# Nanobody substitutions against a CARD domain-containing protein

The target is a CARD domain-containing protein.

Target sequence: YNLKNVIAFLTDSKLEEVRAEFIKRISTTVISQLLDDLLHQRILGDEELEEVNVKNKRQDQARMLIDNVRRKGPEASRLLIDFLLARDTYLAEQLGLQNVPAD

Starting nanobody, numbered sequentially along the chain: QVQLVESGGGLVQAGGSLRLSCVVSGSISNILGMGWYRQAPGKQRELVAAILYDGSTFYVDSVKGRFTISKDNAKKTVYLQMNSLKPEDTADYFCNLVTSGGRLQEVWGQGTQVTVSS

Predicted complex (target, then binder):
Amino acid sequence: YNLKNVIAFLTDSKLEEVRAEFIKRISTTVISQLLDDLLHQRILGDEELEEVNVKNKRQDQARMLIDNVRRKGPEASRLLIDFLLARDTYLAEQLGLQNVPAD
Amino acid sequence: QVQLVESGGGLVQAGGSLRLSCVVSGSISNILGMGWYRQAPGKQRELVAAILYDGSTFYVDSVKGRFTISKDNAKKTVYLQMNSLKPEDTADYFCNLVTSGGRLQEVWGQGTQVTVSS
Repeated sequence: YNLKNVIAFLTDSKLEEVRAEFIKRISTTVISQLLDDLLHQRILGDEELEEVNVKNKRQDQARMLIDNVRRKGPEASRLLIDFLLARDTYLAEQLGLQNVPAD
Repeated sequence: QVQLVESGGGLVQAGGSLRLSCVVSGSISNILGMGWYRQAPGKQRELVAAILYDGSTFYVDSVKGRFTISKDNAKKTVYLQMNSLKPEDTADYFCNLVTSGGRLQEVWGQGTQVTVSS
């Protein structure tokens, strides 16, 4: 065990808990930004990105995004949360995904 | 810069208790979690307990029920309450934190020695 791995496992559990609200609330703009971030970090590939983009409805795109990331494992789930905190801090905070403030 | 300063180590008889403190100082971004490691002579450093930003905790089996990790956000401090101490708990104890900064970043303290006498 190490702290990074424990954080990754518990973070993925948190994503599972908030999945429904993530799908309900995330905007199309933030979905696009997250997909770009995840592709840049090579968490998702071009095929997985296309699976999201071919969906017509925002909720279907959001569902495909979070489910694809979670299937990649706990480290991918942690990175999704980091990107969401950067792209939509308000939503991340409402989902309880924010870190404890240091200052 | 972020610094971690441990305190509270010392010599204690078996069955006794100690509380370790880890004070976070300096300017710090998002802390994902904090934890305590220990390293006994001739052994690898091992995670003992962790606490995440949302209050979730983790303990290794050897300390579960005896050790409690907690935090005080106002004091920027993480504690490890160690009860029912055993000689095998003798080690250097290190505070560690993980922060988000694009990639996971770790910060380590210098450690505090715990010695449990029989």

All structures here are computed, so every effect on binding is a prediction rather than a measurement.

## 1. F58Y + L104D

In the starting binder, Phe58 of CDR2 rests against target Tyr1 and Val6, and Leu104 of CDR3 against target Lys4 and Arg78. The variant scores about level with this parent, which stays. Tyr58 keeps the same partners, as suits a similar ring, while Asp104 only grazes Lys4, and binder Leu47 reaches Val6.

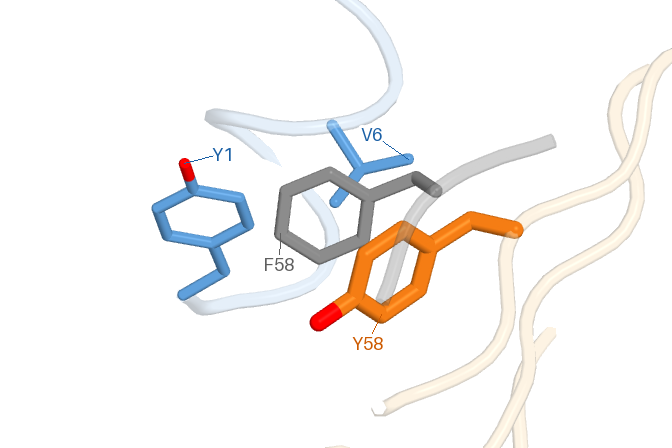
F58Y beside target Tyr1 and Val6, with the old side chain gray, the new one orange and target residues blue. In every panel, a dashed line is a polar contact in that particular model; the text counts only contacts that most of the models share.

## 2. N30A + G35D

Both positions lie in CDR1, where Asn30 has no stable partner and Gly35 just brushes target Leu3. Predicted binding is essentially unchanged, and the parent is kept. Ala30 remains free, while Asp35 hydrogen-bonds to target Tyr1 and packs against Leu3. Binder Tyr37 loses its hold on Leu3, so gains and losses may cancel.

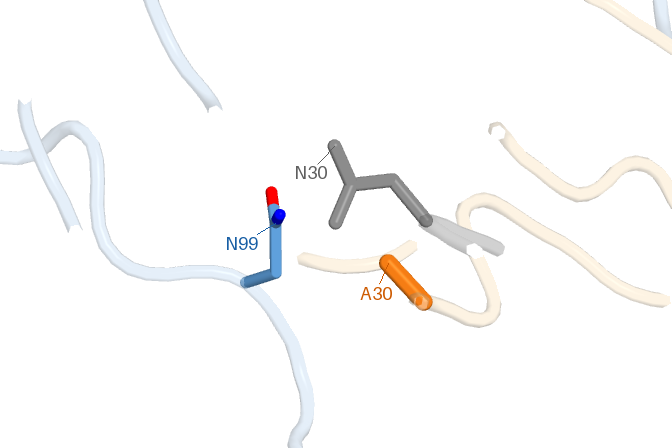
N30A near target Asn99, with the old binder overlaid on the new pose.

## 3. I31V + L104E

Ile31 of CDR1 contacts target Ala102, and binder Leu104 lies against target Lys4 and Arg78. This variant is a better predicted binder and becomes the parent. The new side chains touch the target only lightly, but the pose shifts, bringing binder Leu47 onto target Leu3 and Val6, and binder Tyr53 onto Arg78. The benefit may come from this repositioning.

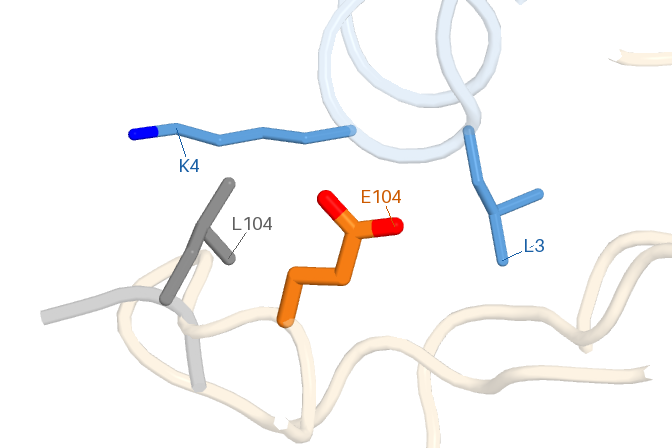
L104E near target Leu3 and Lys4, with the old binder overlaid on the new pose.

## 4. N30Q + G35T + F58Y

Binder Asn30 and Gly35 skim target Arg78 and Leu3 respectively, while Phe58 covers target Tyr1 and Val6. The variant scores far below the parent and is dropped. It cannot be placed reliably on the target. Since F58Y is tolerated in variant 1, suspicion falls on CDR1, perhaps on crowding by the branched Thr35.

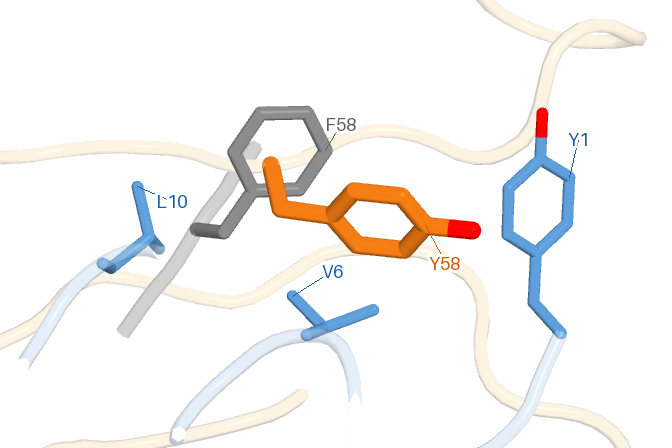
F58Y with target Tyr1, Val6 and Leu10.

## 5. D54A + R103P + E104L

Asp54 of CDR2 forms a salt bridge with target Lys14. In CDR3, Arg103 has no lasting contact and Glu104 hardly reaches target Lys4. The result is a near tie, leaving the parent in place. Ala54 gives up the salt bridge, Pro103 stays unengaged and Leu104 settles against Lys4. Either the bridge is worth little or new contacts offset its loss.

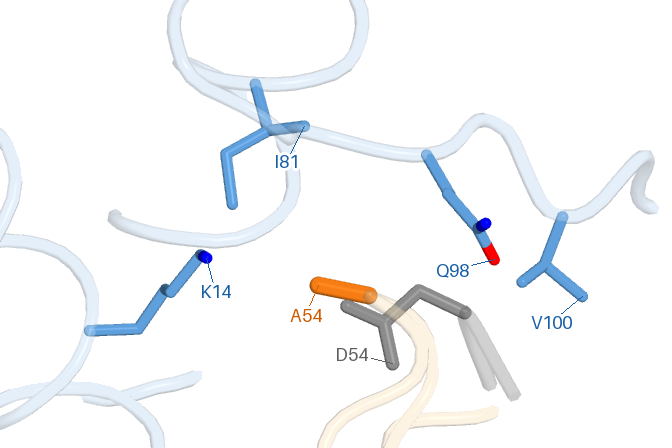
D54A with target Lys14, Ile81, Gln98 and Val100.

## 6. D54L

Binder Asp54, the salt-bridge partner of target Lys14, now changes alone. The variant is a far better predicted binder and takes over as parent. Leu54 nestles against target Lys14, Leu97 and Gln98, while binder Val31 and Leu32 engage target Arg78. This patch seems to reward nonpolar bulk over charge pairing: leucine can cover lysine's hydrocarbon stem and reach Leu97, where alanine is probably too short.

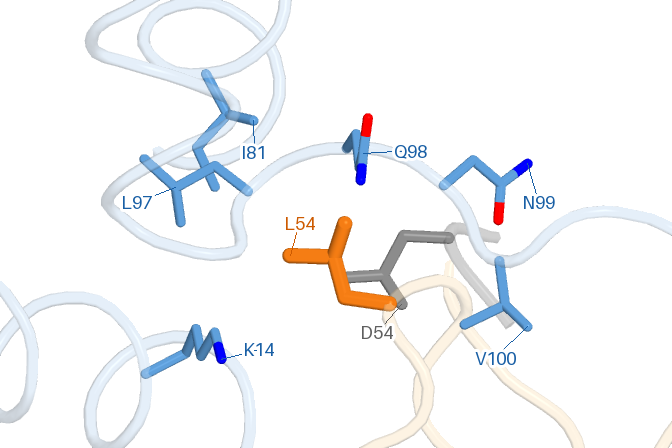
D54L among target Lys14, Ile81, Leu97 and Gln98.

## 7. L52Y + V98G

Leu52 of CDR2 touches target Leu10 and Thr11, and Val98 of CDR3 touches target Leu3 and Ile7. The pair scores below the parent and is not kept. Tyr52 adds a hydrogen bond to Thr11 and reaches Ile7, but Gly98 leaves Leu3 and Ile7 nearly untouched. The lost hydrophobic packing may outweigh the gains, although tyrosine could also be too bulky.

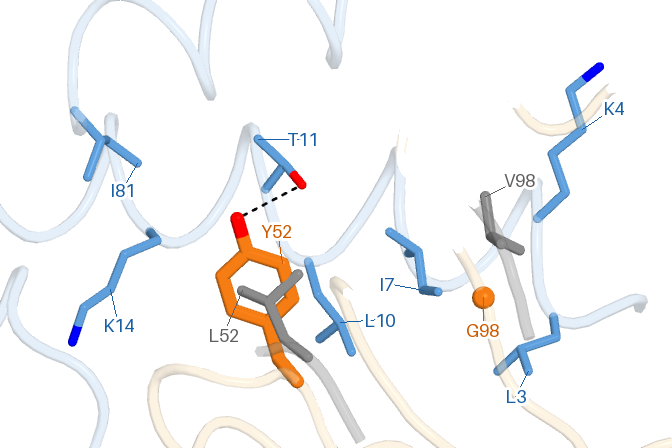
L52Y + V98G with target Leu3, Ile7, Leu10 and Thr11.

## 8. G35K

Binder Gly35 makes only glancing contact with target Leu3. Lysine here gives a far poorer predicted binder, so glycine stays. No dependable pose emerges. A long, positive side chain probably fits badly in this space, though the tolerated aspartate of variant 2 shows that glycine is not the only option.

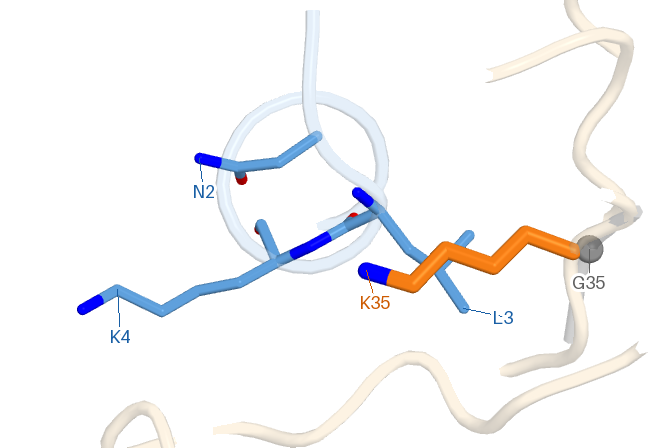
G35K overlaid on the parent's pose, near target Asn2, Leu3 and Lys4.

## 9. R103G + E104L

Binder Arg103 still lacks a partner, while Glu104 now lies against target Leu3 and Lys4 and hydrogen-bonds to the Leu3 backbone. Scoring above the parent, this variant replaces it. The Gly103 backbone bonds to target Glu75. Leu104 bonds through its backbone to Lys4 and packs against target Lys4, Pro74 and Glu75, and CDR1 gains hydrogen bonds to target Asp103. E104L brings no net gain in variant 5, so glycine's flexibility may help seat the loop, but position 54 also differs there.

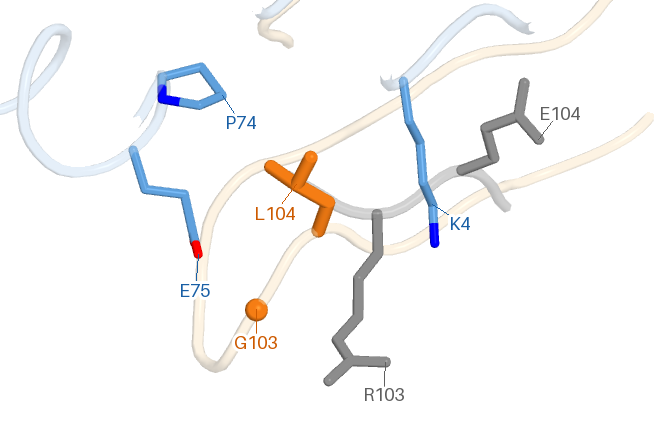
R103G + E104L near target Lys4, Pro74 and Glu75, with the old binder overlaid on the new pose.

## 10. G101R

Gly101 of CDR3 hydrogen-bonds through its backbone to target Glu75. The variant is a poorer predicted binder and is set aside. Despite its complementary charge, Arg101 finds no stable partner, and CDR1 loses hydrogen bonds to target Arg78 and Asp103. Glycine may permit a loop shape that arginine disfavors.

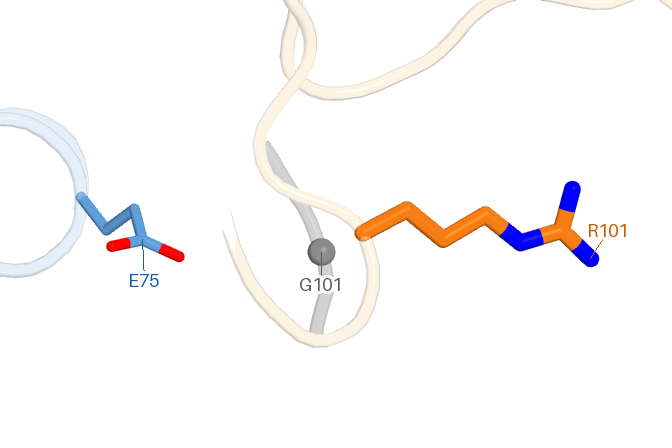
G101R beside target Glu75.

## 11. I28Y + V31R + L32F

In CDR1, Ile28 touches target Pro101 and bonds through its backbone to target Asp103. The Val31 backbone bonds to target Arg78, and Leu32 meets target Ile7 and Arg78. Together the substitutions score below the parent, which is retained. Phe32 broadens its contacts, but Tyr28 almost leaves the target and Arg31 puts a positive charge near Arg78. Repulsion and weaker anchoring at Asp103 are both plausible costs.

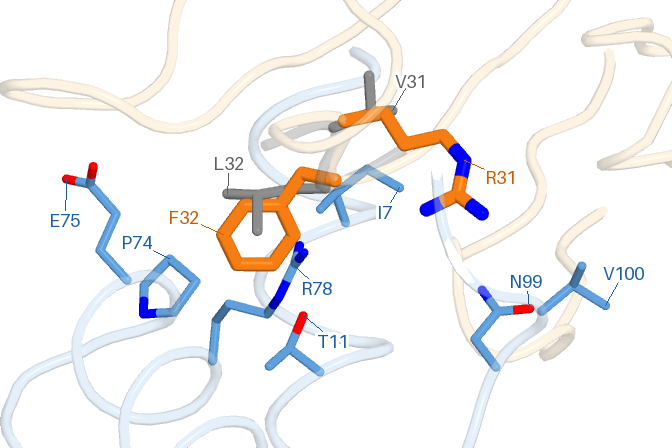
V31R + L32F with target Ile7, Pro74, Glu75 and Arg78.

## 12. L52S + Y53F + F58G

In CDR2, Leu52 contacts target Leu10, Tyr53 lies against target Arg78, Val100 and Pro101, and Phe58 covers target Tyr1 and Val6. The combination is a better predicted binder and is carried forward. Ser52 and Gly58 make little contact, but Phe53 keeps the tyrosine's partners and adds target Thr11 and Ile81. Removing the hydroxyl and trimming nearby side chains may let the ring sit deeper, though no single substitution can be credited.

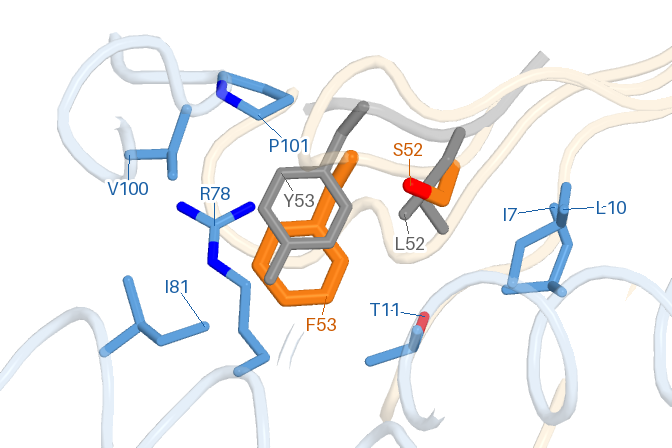
L52S + Y53F with target Leu10, Thr11, Arg78, Ile81 and Val100.

## 13. F53L

Binder Phe53 spans target Thr11, Arg78, Ile81, Val100 and Pro101. With leucine, the design scores below the parent, so phenylalanine remains. Leu53 loses Thr11 and Ile81 while holding the rest, suggesting that this site needs the ring's reach as well as its hydrophobicity.

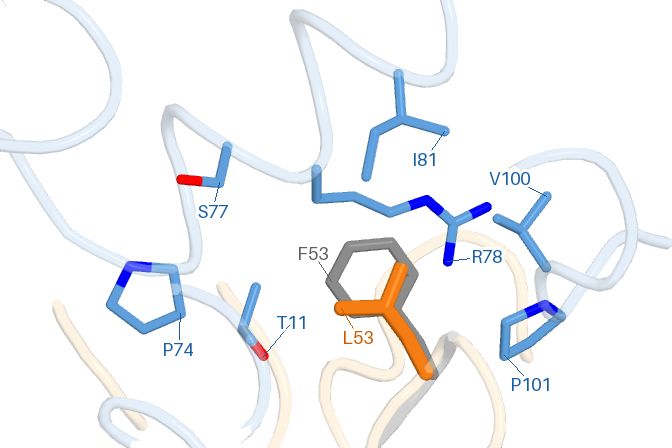
F53L among target Thr11, Arg78, Ile81, Val100 and Pro101.

## 14. G26D + L32A

Gly26 of CDR1 brushes target Asp103, and Leu32 rests on target Pro74, Glu75 and Arg78. A far poorer predicted binder results, and the parent stands. Asp26 has no steady partner, Ala32 makes only faint contacts, and binder Phe53 loses target Thr11 and Val100. Leucine probably supports the surrounding packing, though placing an acid near Asp103 could also hurt.

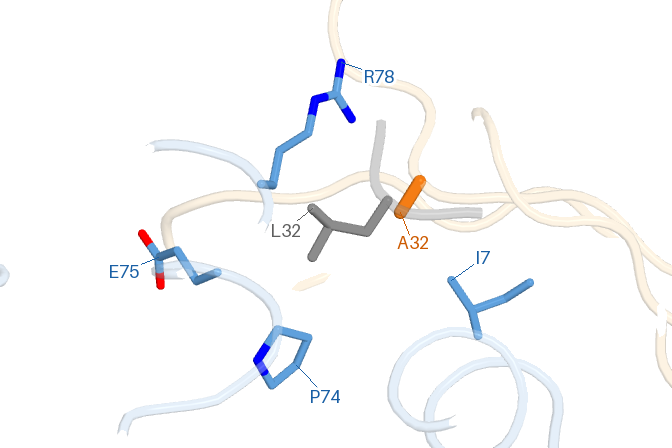
L32A with target Ile7, Pro74, Glu75 and Arg78.

## 15. S29A + A50N

Ser29 of CDR1 hydrogen-bonds to target Asp103 and, through its backbone, to target Arg78. Ala50 of CDR2 sits against target Val6. The variant falls far below the parent and is discarded. Its pose is too uncertain to read, but losing the serine hydroxyl or pushing a polar amide against valine could each be responsible.

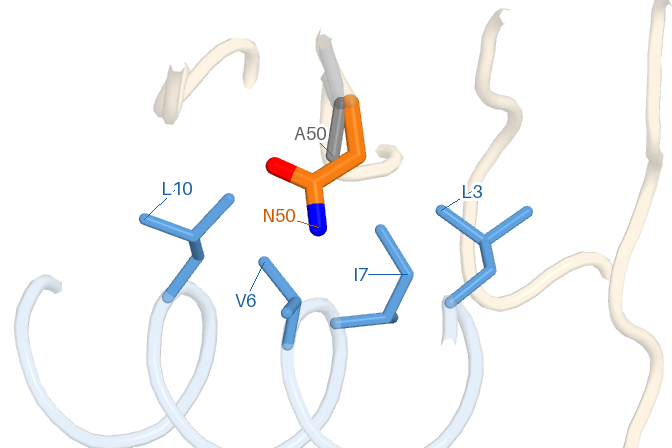
A50N overlaid on the parent's pose, near target Leu3, Val6, Ile7 and Leu10.

## 16. S52L + F53Y + G101A

Binder Ser52 skims target Ile7, Leu10 and Thr11, Phe53 fills the site around target Ile81, and the Gly101 backbone bonds to target Glu75. This is a far poorer predicted binder than the parent and is not adopted. No reliable pose is available to explain why. Leu52 and Tyr53 occur in earlier parents, so Ala101 may distort CDR3, or that pair may depend on the former Phe58.

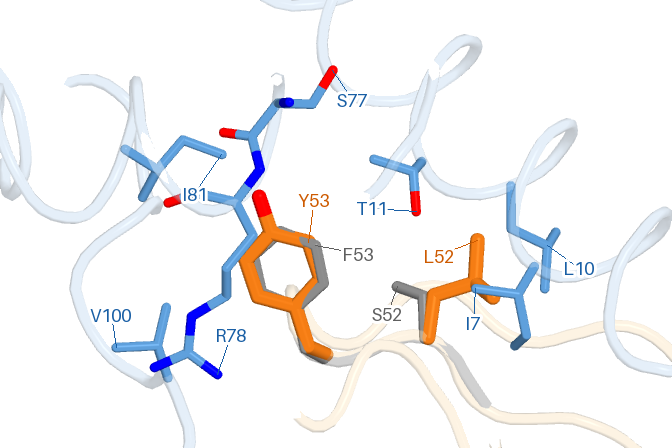
S52L + F53Y overlaid on the parent's pose, near target Leu10, Thr11, Arg78 and Ile81.

## The best design

Variant 12 is the best overall and a far better predicted binder than the start. It carries I31V + L52S + Y53F + D54L + F58G + R103G, with position 104 back at leucine.

Final sequence: QVQLVESGGGLVQAGGSLRLSCVVSGSISNVLGMGWYRQAPGKQRELVAAISFLGSTGYVDSVKGRFTISKDNAKKTVYLQMNSLKPEDTADYFCNLVTSGGGLQEVWGQGTQVTVSS

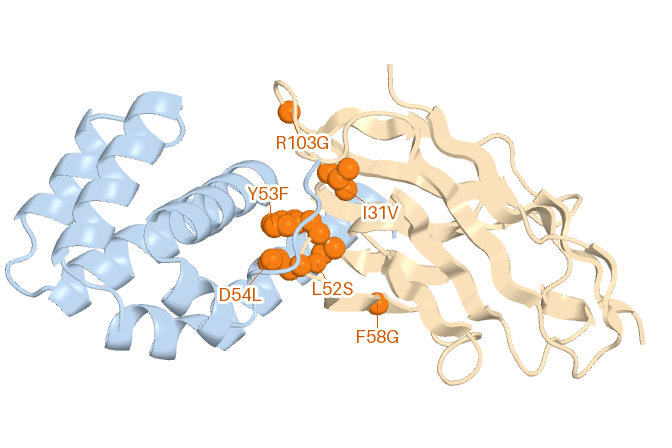
The final complex, with the target pale blue, the binder pale orange and side chains that differ from the start as orange spheres.

## What this target wants

The predictions favor nonpolar bulk at the CDR2 tip, where single substitutions give the clearest evidence: phenylalanine at 53 reaching target Thr11 and Ile81, and leucine at 54 against target Lys14 and Leu97. Small residues at 52 and 58 suit that arrangement.

Around it, the models favor keeping binder Leu32 against target Pro74, Glu75 and Arg78, and binder Tyr37, Leu47, Ala50 and Val98 over the hydrophobic patch at target Leu3 and Val6. Binder Ser27, Ile28 and Ser29 hydrogen-bond to target Asp103. In CDR3, glycines at 101 and 103 offer their backbones to target Glu75, while Leu104 and Glu106 hold target Lys4.

The predictions disfavor lysine at binder position 35, arginine at 101 and leucine at 53. Less certainly, because these changes come in combinations, they argue against shrinking 32 or 98, removing the hydroxyl at 29, making 50 polar, or placing a positive charge beside target Arg78.